Shaping a nanobody to a thioredoxin surface

A surface that mixes charged, polar and aromatic groups poses a chemical problem: a binder must cover the nonpolar parts while giving each buried polar group a partner to replace the water it loses. This site on an Oscillospiraceae thioredoxin is such a surface, and the binder is a nanobody (VHH). All structures and binding effects here are model predictions, not experimental findings.

Target sequence: MPARVSADNFESEVLESQIPVLVDFYSDSCVPCKKIAPVLSKLETEYAEKVKIVKINTNFDTEITEKYGIEATPTLVLLNKGDEVSRLKGAVSRDDIVSLIDNIKEQI

Starting nanobody: QVQLVESGGGLVQPGRSLRLSCAASGYDISDDQVAWYRQAPGKQRELVASILDTGRTGYADSVKGRFTISRDNGKNTVYLQMNSLKPEDTAVYYCDVWMTEYWGQGTQVTVSS

Numbering runs sequentially along each chain, without an antibody scheme. The nanobody's CDR1 meets target M1, Y26, D28 and N57, its CDR2 meets target R4, D28 and F60, and its CDR3 lies along the helix bearing target C33, K34 and A37. Substitutions are always in the binder, and each variant is compared with the current lead, initially the starting design.

Assuming the binder acquires L52→W in CDR2, the complex is predicted to be much less stable. Leucine packs against target R4 and F60, whereas the tryptophan variant has no reliable pose. The indole may be too large for that space.

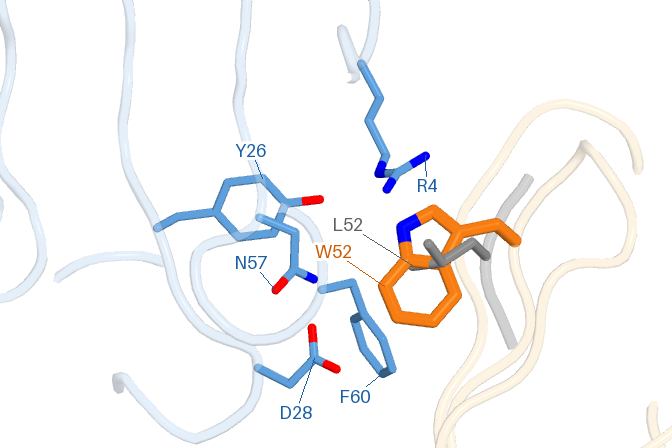
L52→W near target R4 and F60, with the old side chain gray, the new one orange and target residues blue. Dashes in these pictures mark polar contacts in a single prediction; some don't hold up in repeat predictions, and the text doesn't count them.

D96→I in CDR3 seems to diminish predicted affinity sharply. Aspartate rests against target K34 and forms a salt bridge with it. Isoleucine cannot pair with a charge, which may be why the model no longer settles on a binding mode.

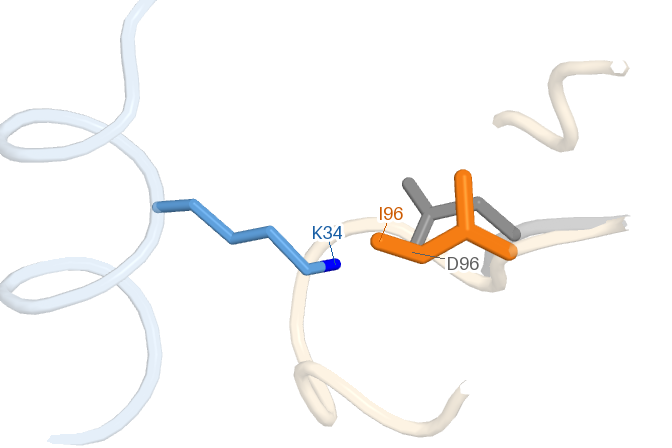
D96→I beside target K34, laid onto the earlier design's pose.

Owing to L52→Q, the modelled complex weakens greatly. Glutamine is close to leucine in size, yet the docking becomes uncertain, so bulk is not the only concern. A polar amide probably suits the ring of target F60 less well than a hydrocarbon does.

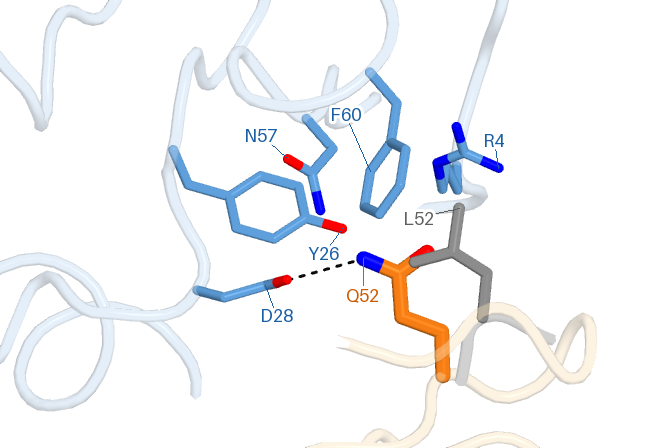
L52→Q with target R4, N57 and F60.

What Y27→L in CDR1 and S50→P in CDR2 do together is boost predicted binding. Binder Y27 only grazes target M1, and leucine there makes no lasting contact. Serine 50 hydrogen-bonds to target D28, while proline packs against both D28 and F60. Binder E101 also gains contact with target P38. Proline's compact ring may fill the space better, though neither substitution is tested alone. Both are carried forward in the new lead.

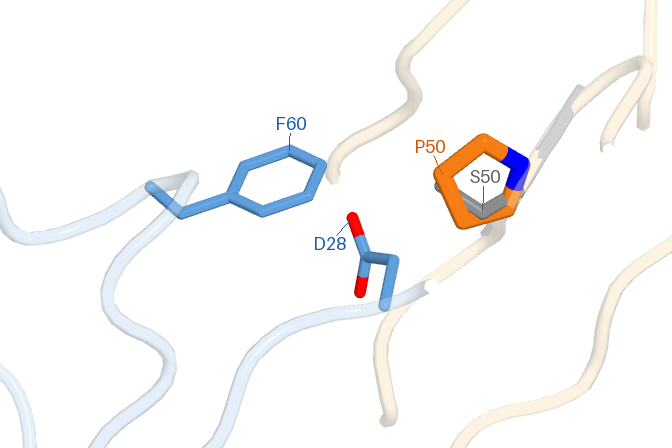
S50→P with target D28 and F60.

Benchmarked against the current lead, the Q33→R variant in CDR1 ranks far lower for predicted binding. Glutamine hydrogen-bonds to target Y26, D28 and N57, and with arginine no convincing complex emerges. An amide both donates and accepts hydrogen bonds. Arginine's longer side chain only donates, so it may not fit this network despite the acidic D28 nearby.

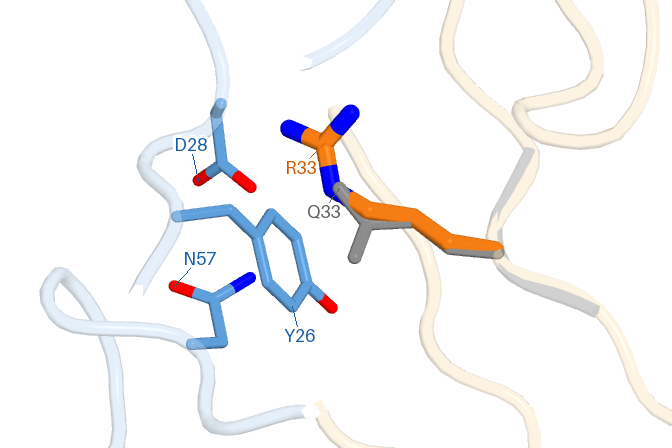
Q33→R among target Y26, D28 and N57, laid onto the earlier design's pose.

If the binder takes on D32→Y in CDR1 and P50→F, the complex is expected to be far less stable. In the current lead, D32 touches target M1 and forms a salt bridge with target K55. Tyrosine removes that charge, and phenylalanine may crowd target D28 and F60. The variant cannot be placed with confidence, and either change could be responsible.

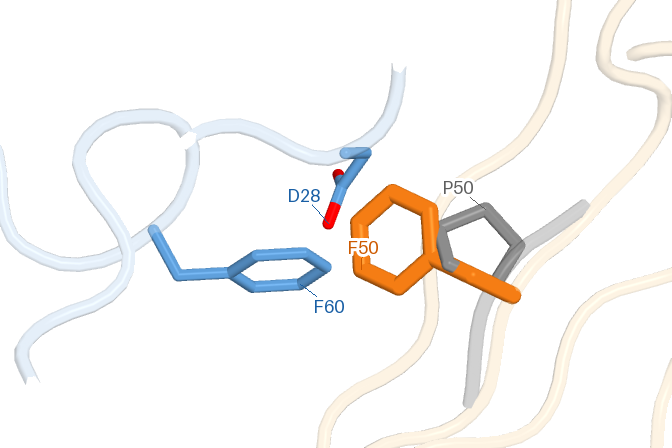
P50→F beside target D28 and F60, laid onto the earlier design's pose.

The pair D32→K and L52→I appears to cut modelled affinity steeply, leaving no dependable pose. Lysine puts a positive charge where aspartate paired with target K55. Isoleucine keeps position 52 nonpolar but branches closer to the backbone, which could disturb packing on target R4 and F60. Repulsion is a plausible cause, but the two effects cannot be separated.

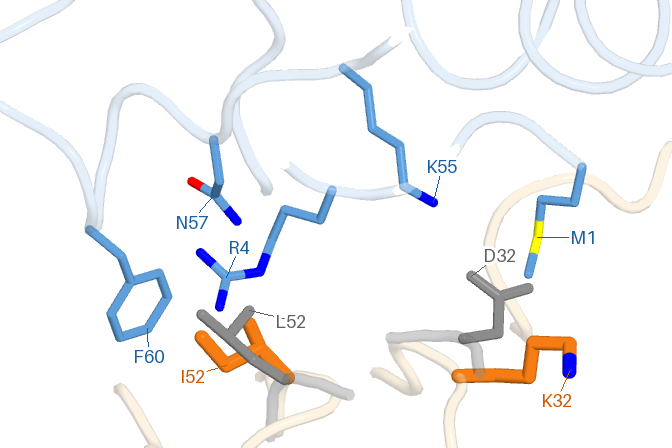
D32→K and L52→I with target M1, R4, K55 and F60.

With P50→E and the CDR3 substitution V97→L, the computed complex weakens markedly and its geometry becomes unclear. Glutamate would bring a negative charge close to target D28, where proline packs. Binder V97 hydrogen-bonds to target K34 through its backbone, which leucine could also do in principle. The glutamate is thus the likelier culprit, though this is only an inference.

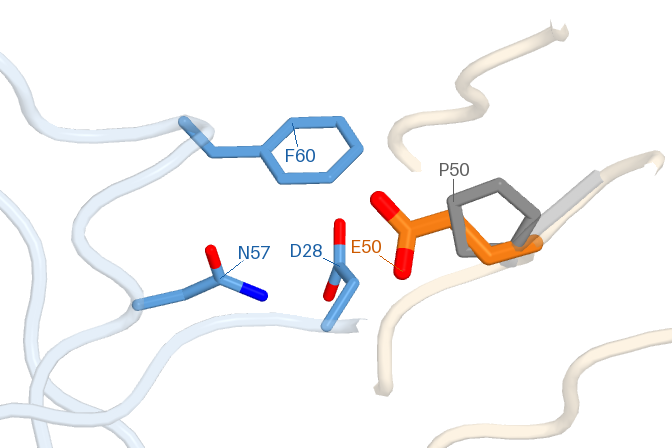
P50→E near target D28, N57 and F60, laid onto the earlier design's pose.

The effect of P50→S with W98→D in CDR3 is a large drop in predicted binding. Serine recovers its hydrogen bond to target D28. Tryptophan packs against target Y26, C33, K34 and A37 and has a backbone hydrogen bond to K34, while aspartate instead forms a salt bridge with target K55. Binder M99 takes up contacts with Y26, C33 and K34, but binder D32 loses M1 and K55, and binder T54 loses its hydrogen bond to target R4. The new salt bridge seems a poor trade for the aromatic packing, although the loss of proline may also contribute.

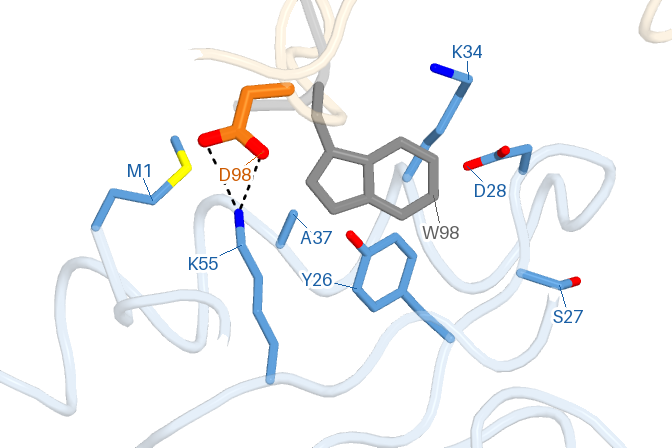
W98→D with target Y26, K34, A37 and K55.

Set against the current lead, W98→I ranks much lower for computed binding. Isoleucine still touches target Y26 and K34 but misses C33 and A37. Binder W103 gains contact with K34, yet the backbone hydrogen bonds from positions 97 and 98 to K34 disappear, as do binder M99's contact with A37 and binder T54's bond to R4. This substitution stands alone, so it suggests that hydrophobicity is not enough: the broad indole probably also holds CDR3 in place.

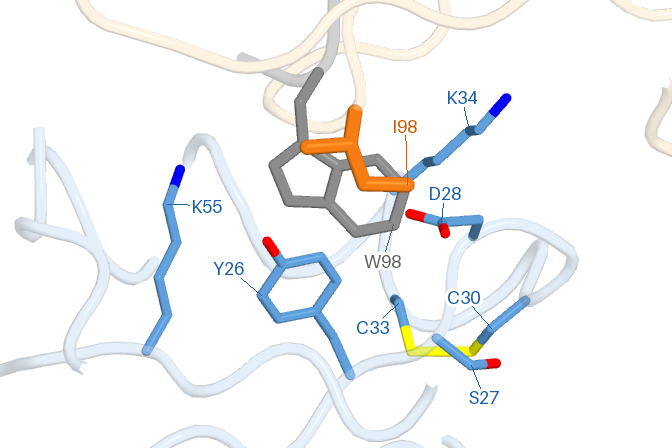
W98→I with target Y26, C33 and K34.

Should the binder acquire L52→R, the predicted complex becomes far less stable. Leucine's packing on target R4 and F60 gives way to an unresolved pose, perhaps because a second positive charge sits badly beside R4. Like tryptophan and glutamine, arginine lacks leucine's combination of modest size and nonpolar surface.

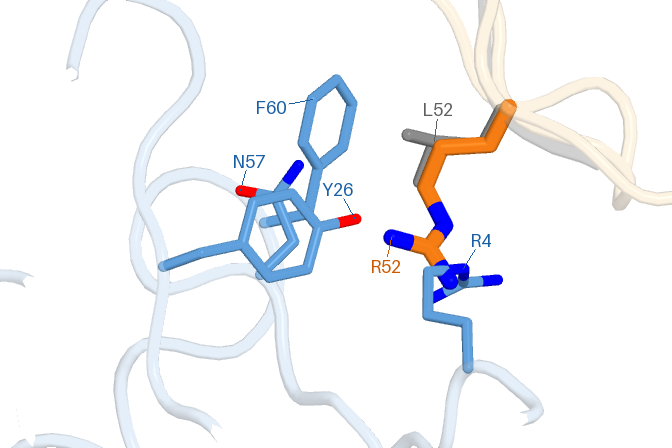
L52→R near target R4 and F60, laid onto the earlier design's pose.

Q33→N together with T54→I in CDR2 seems to lower modelled affinity drastically, and no trustworthy pose is found. Asparagine keeps the amide but is one carbon shorter, so it may not reach target Y26, D28 and N57 at once. Isoleucine lacks the hydroxyl that threonine can offer target R4. Either loss could matter.

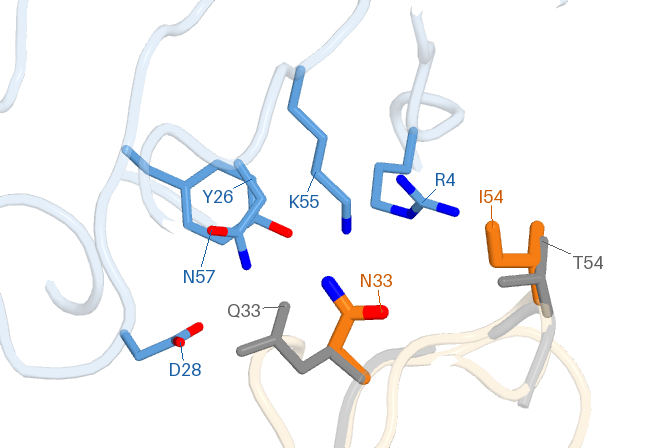
Q33→N and T54→I with target R4, Y26, D28 and N57, laid onto the earlier design's pose.

As a result of T57→G in CDR2, the predicted complex strengthens. Binder position 57 only brushes target F60, both before and after. Binder T54 loses its hydrogen bond to target R4, and binder E101 its contact with target P38, so the contacts do not explain the gain. Glycine might let the loop relax. The substitution is kept, and this variant becomes the current lead.

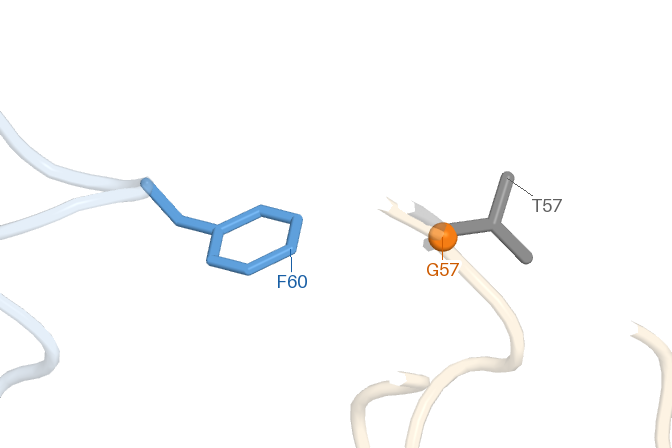
T57→G beside target F60.

What D32→E and the CDR2 substitution D53→Y do is greatly reduce expected binding. The two aspartates form salt bridges with target K55 and R4, respectively, and the variant has no well-defined pose. Glutamate keeps the charge at a longer reach, whereas tyrosine removes it. Losing the partner for R4 may be the greater harm, but the pairing leaves that open.

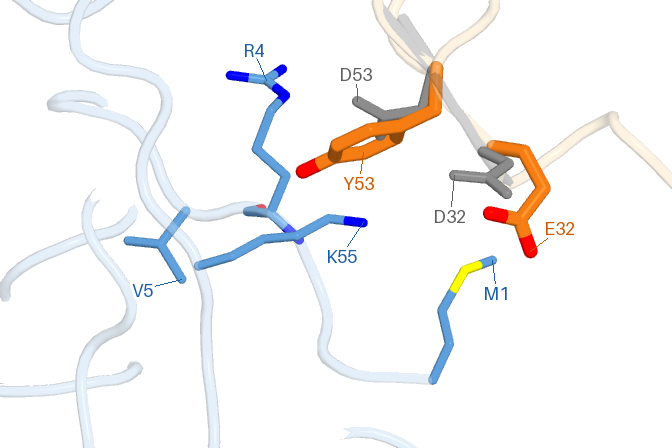
D32→E and D53→Y with target M1, R4 and K55.

Compared with the current lead, the P50→H variant ranks far lower for predicted binding. Proline fits against target D28 and F60, while histidine yields no credible docking. Every variant with a larger residue here loses its pose, whereas serine retains one, which suggests that room is limited.

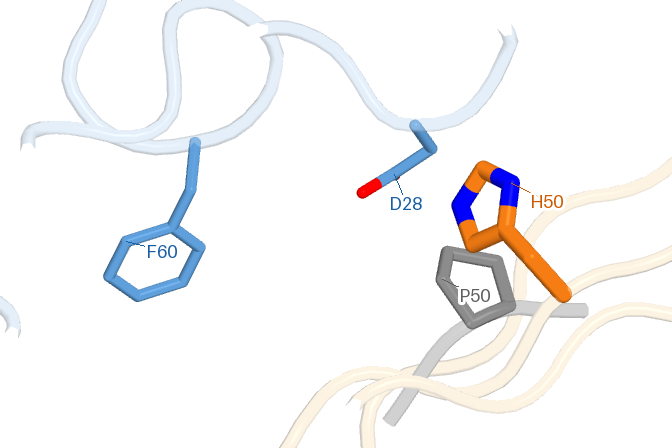
P50→H with target D28 and F60.

Assuming the lead, now carrying G57, acquires L52→Q, the modelled complex is much less stable. Leucine's contacts with target R4 and F60 again give way to an uncertain pose. The nearby glycine does not appear to make a polar side chain more acceptable.

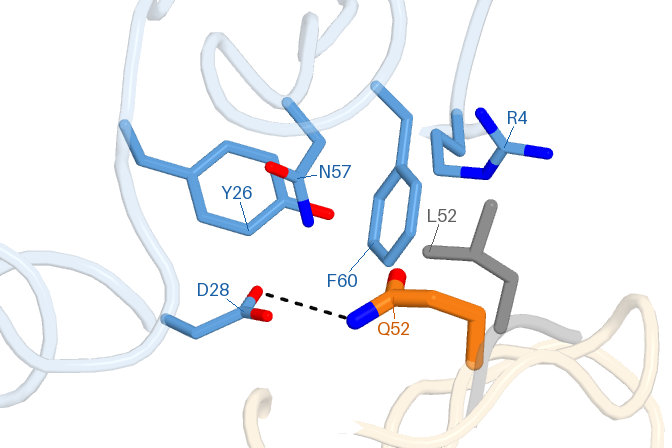
L52→Q with target R4, Y26, N57 and F60.

The best design overall carries Y27→L, S50→P and T57→G. It ranks far above the starting nanobody for predicted binding, and its interface is modelled with confidence.

Final nanobody: QVQLVESGGGLVQPGRSLRLSCAASGLDISDDQVAWYRQAPGKQRELVAPILDTGRGGYADSVKGRFTISRDNGKNTVYLQMNSLKPEDTAVYYCDVWMTEYWGQGTQVTVSS

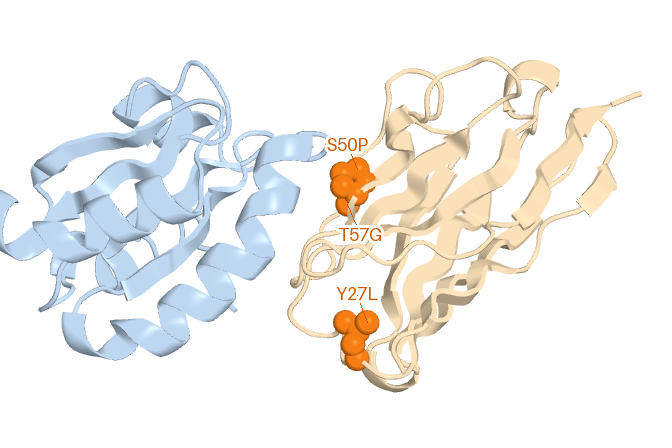
The whole final complex, with the target pale blue, the binder pale orange and the side chains that differ from the start as orange spheres.

The predictions favor a broad aromatic side chain at binder position 98, spanning target Y26, C33, K34 and A37, and a glutamine at 33 to bond with target Y26, D28 and N57. Around target F60, they favor compact nonpolar residues, proline at 50 and leucine at 52, with glycine at binder 57 on the margin. Binder D96, D53 and D32 pair with target K34, R4 and K55, respectively, though only D96 is tested alone. The backbone of binder V97, W98 and T100 also holds K34, M99 lies against the target helix, and framework Y37 and L47 meet target D28 and S29.

The same predictions argue against larger or charged residues at 50 and 52, a polar amide at 52, a different reach at 33, a smaller side chain at 98, and removing the acids that face the target's positive charges.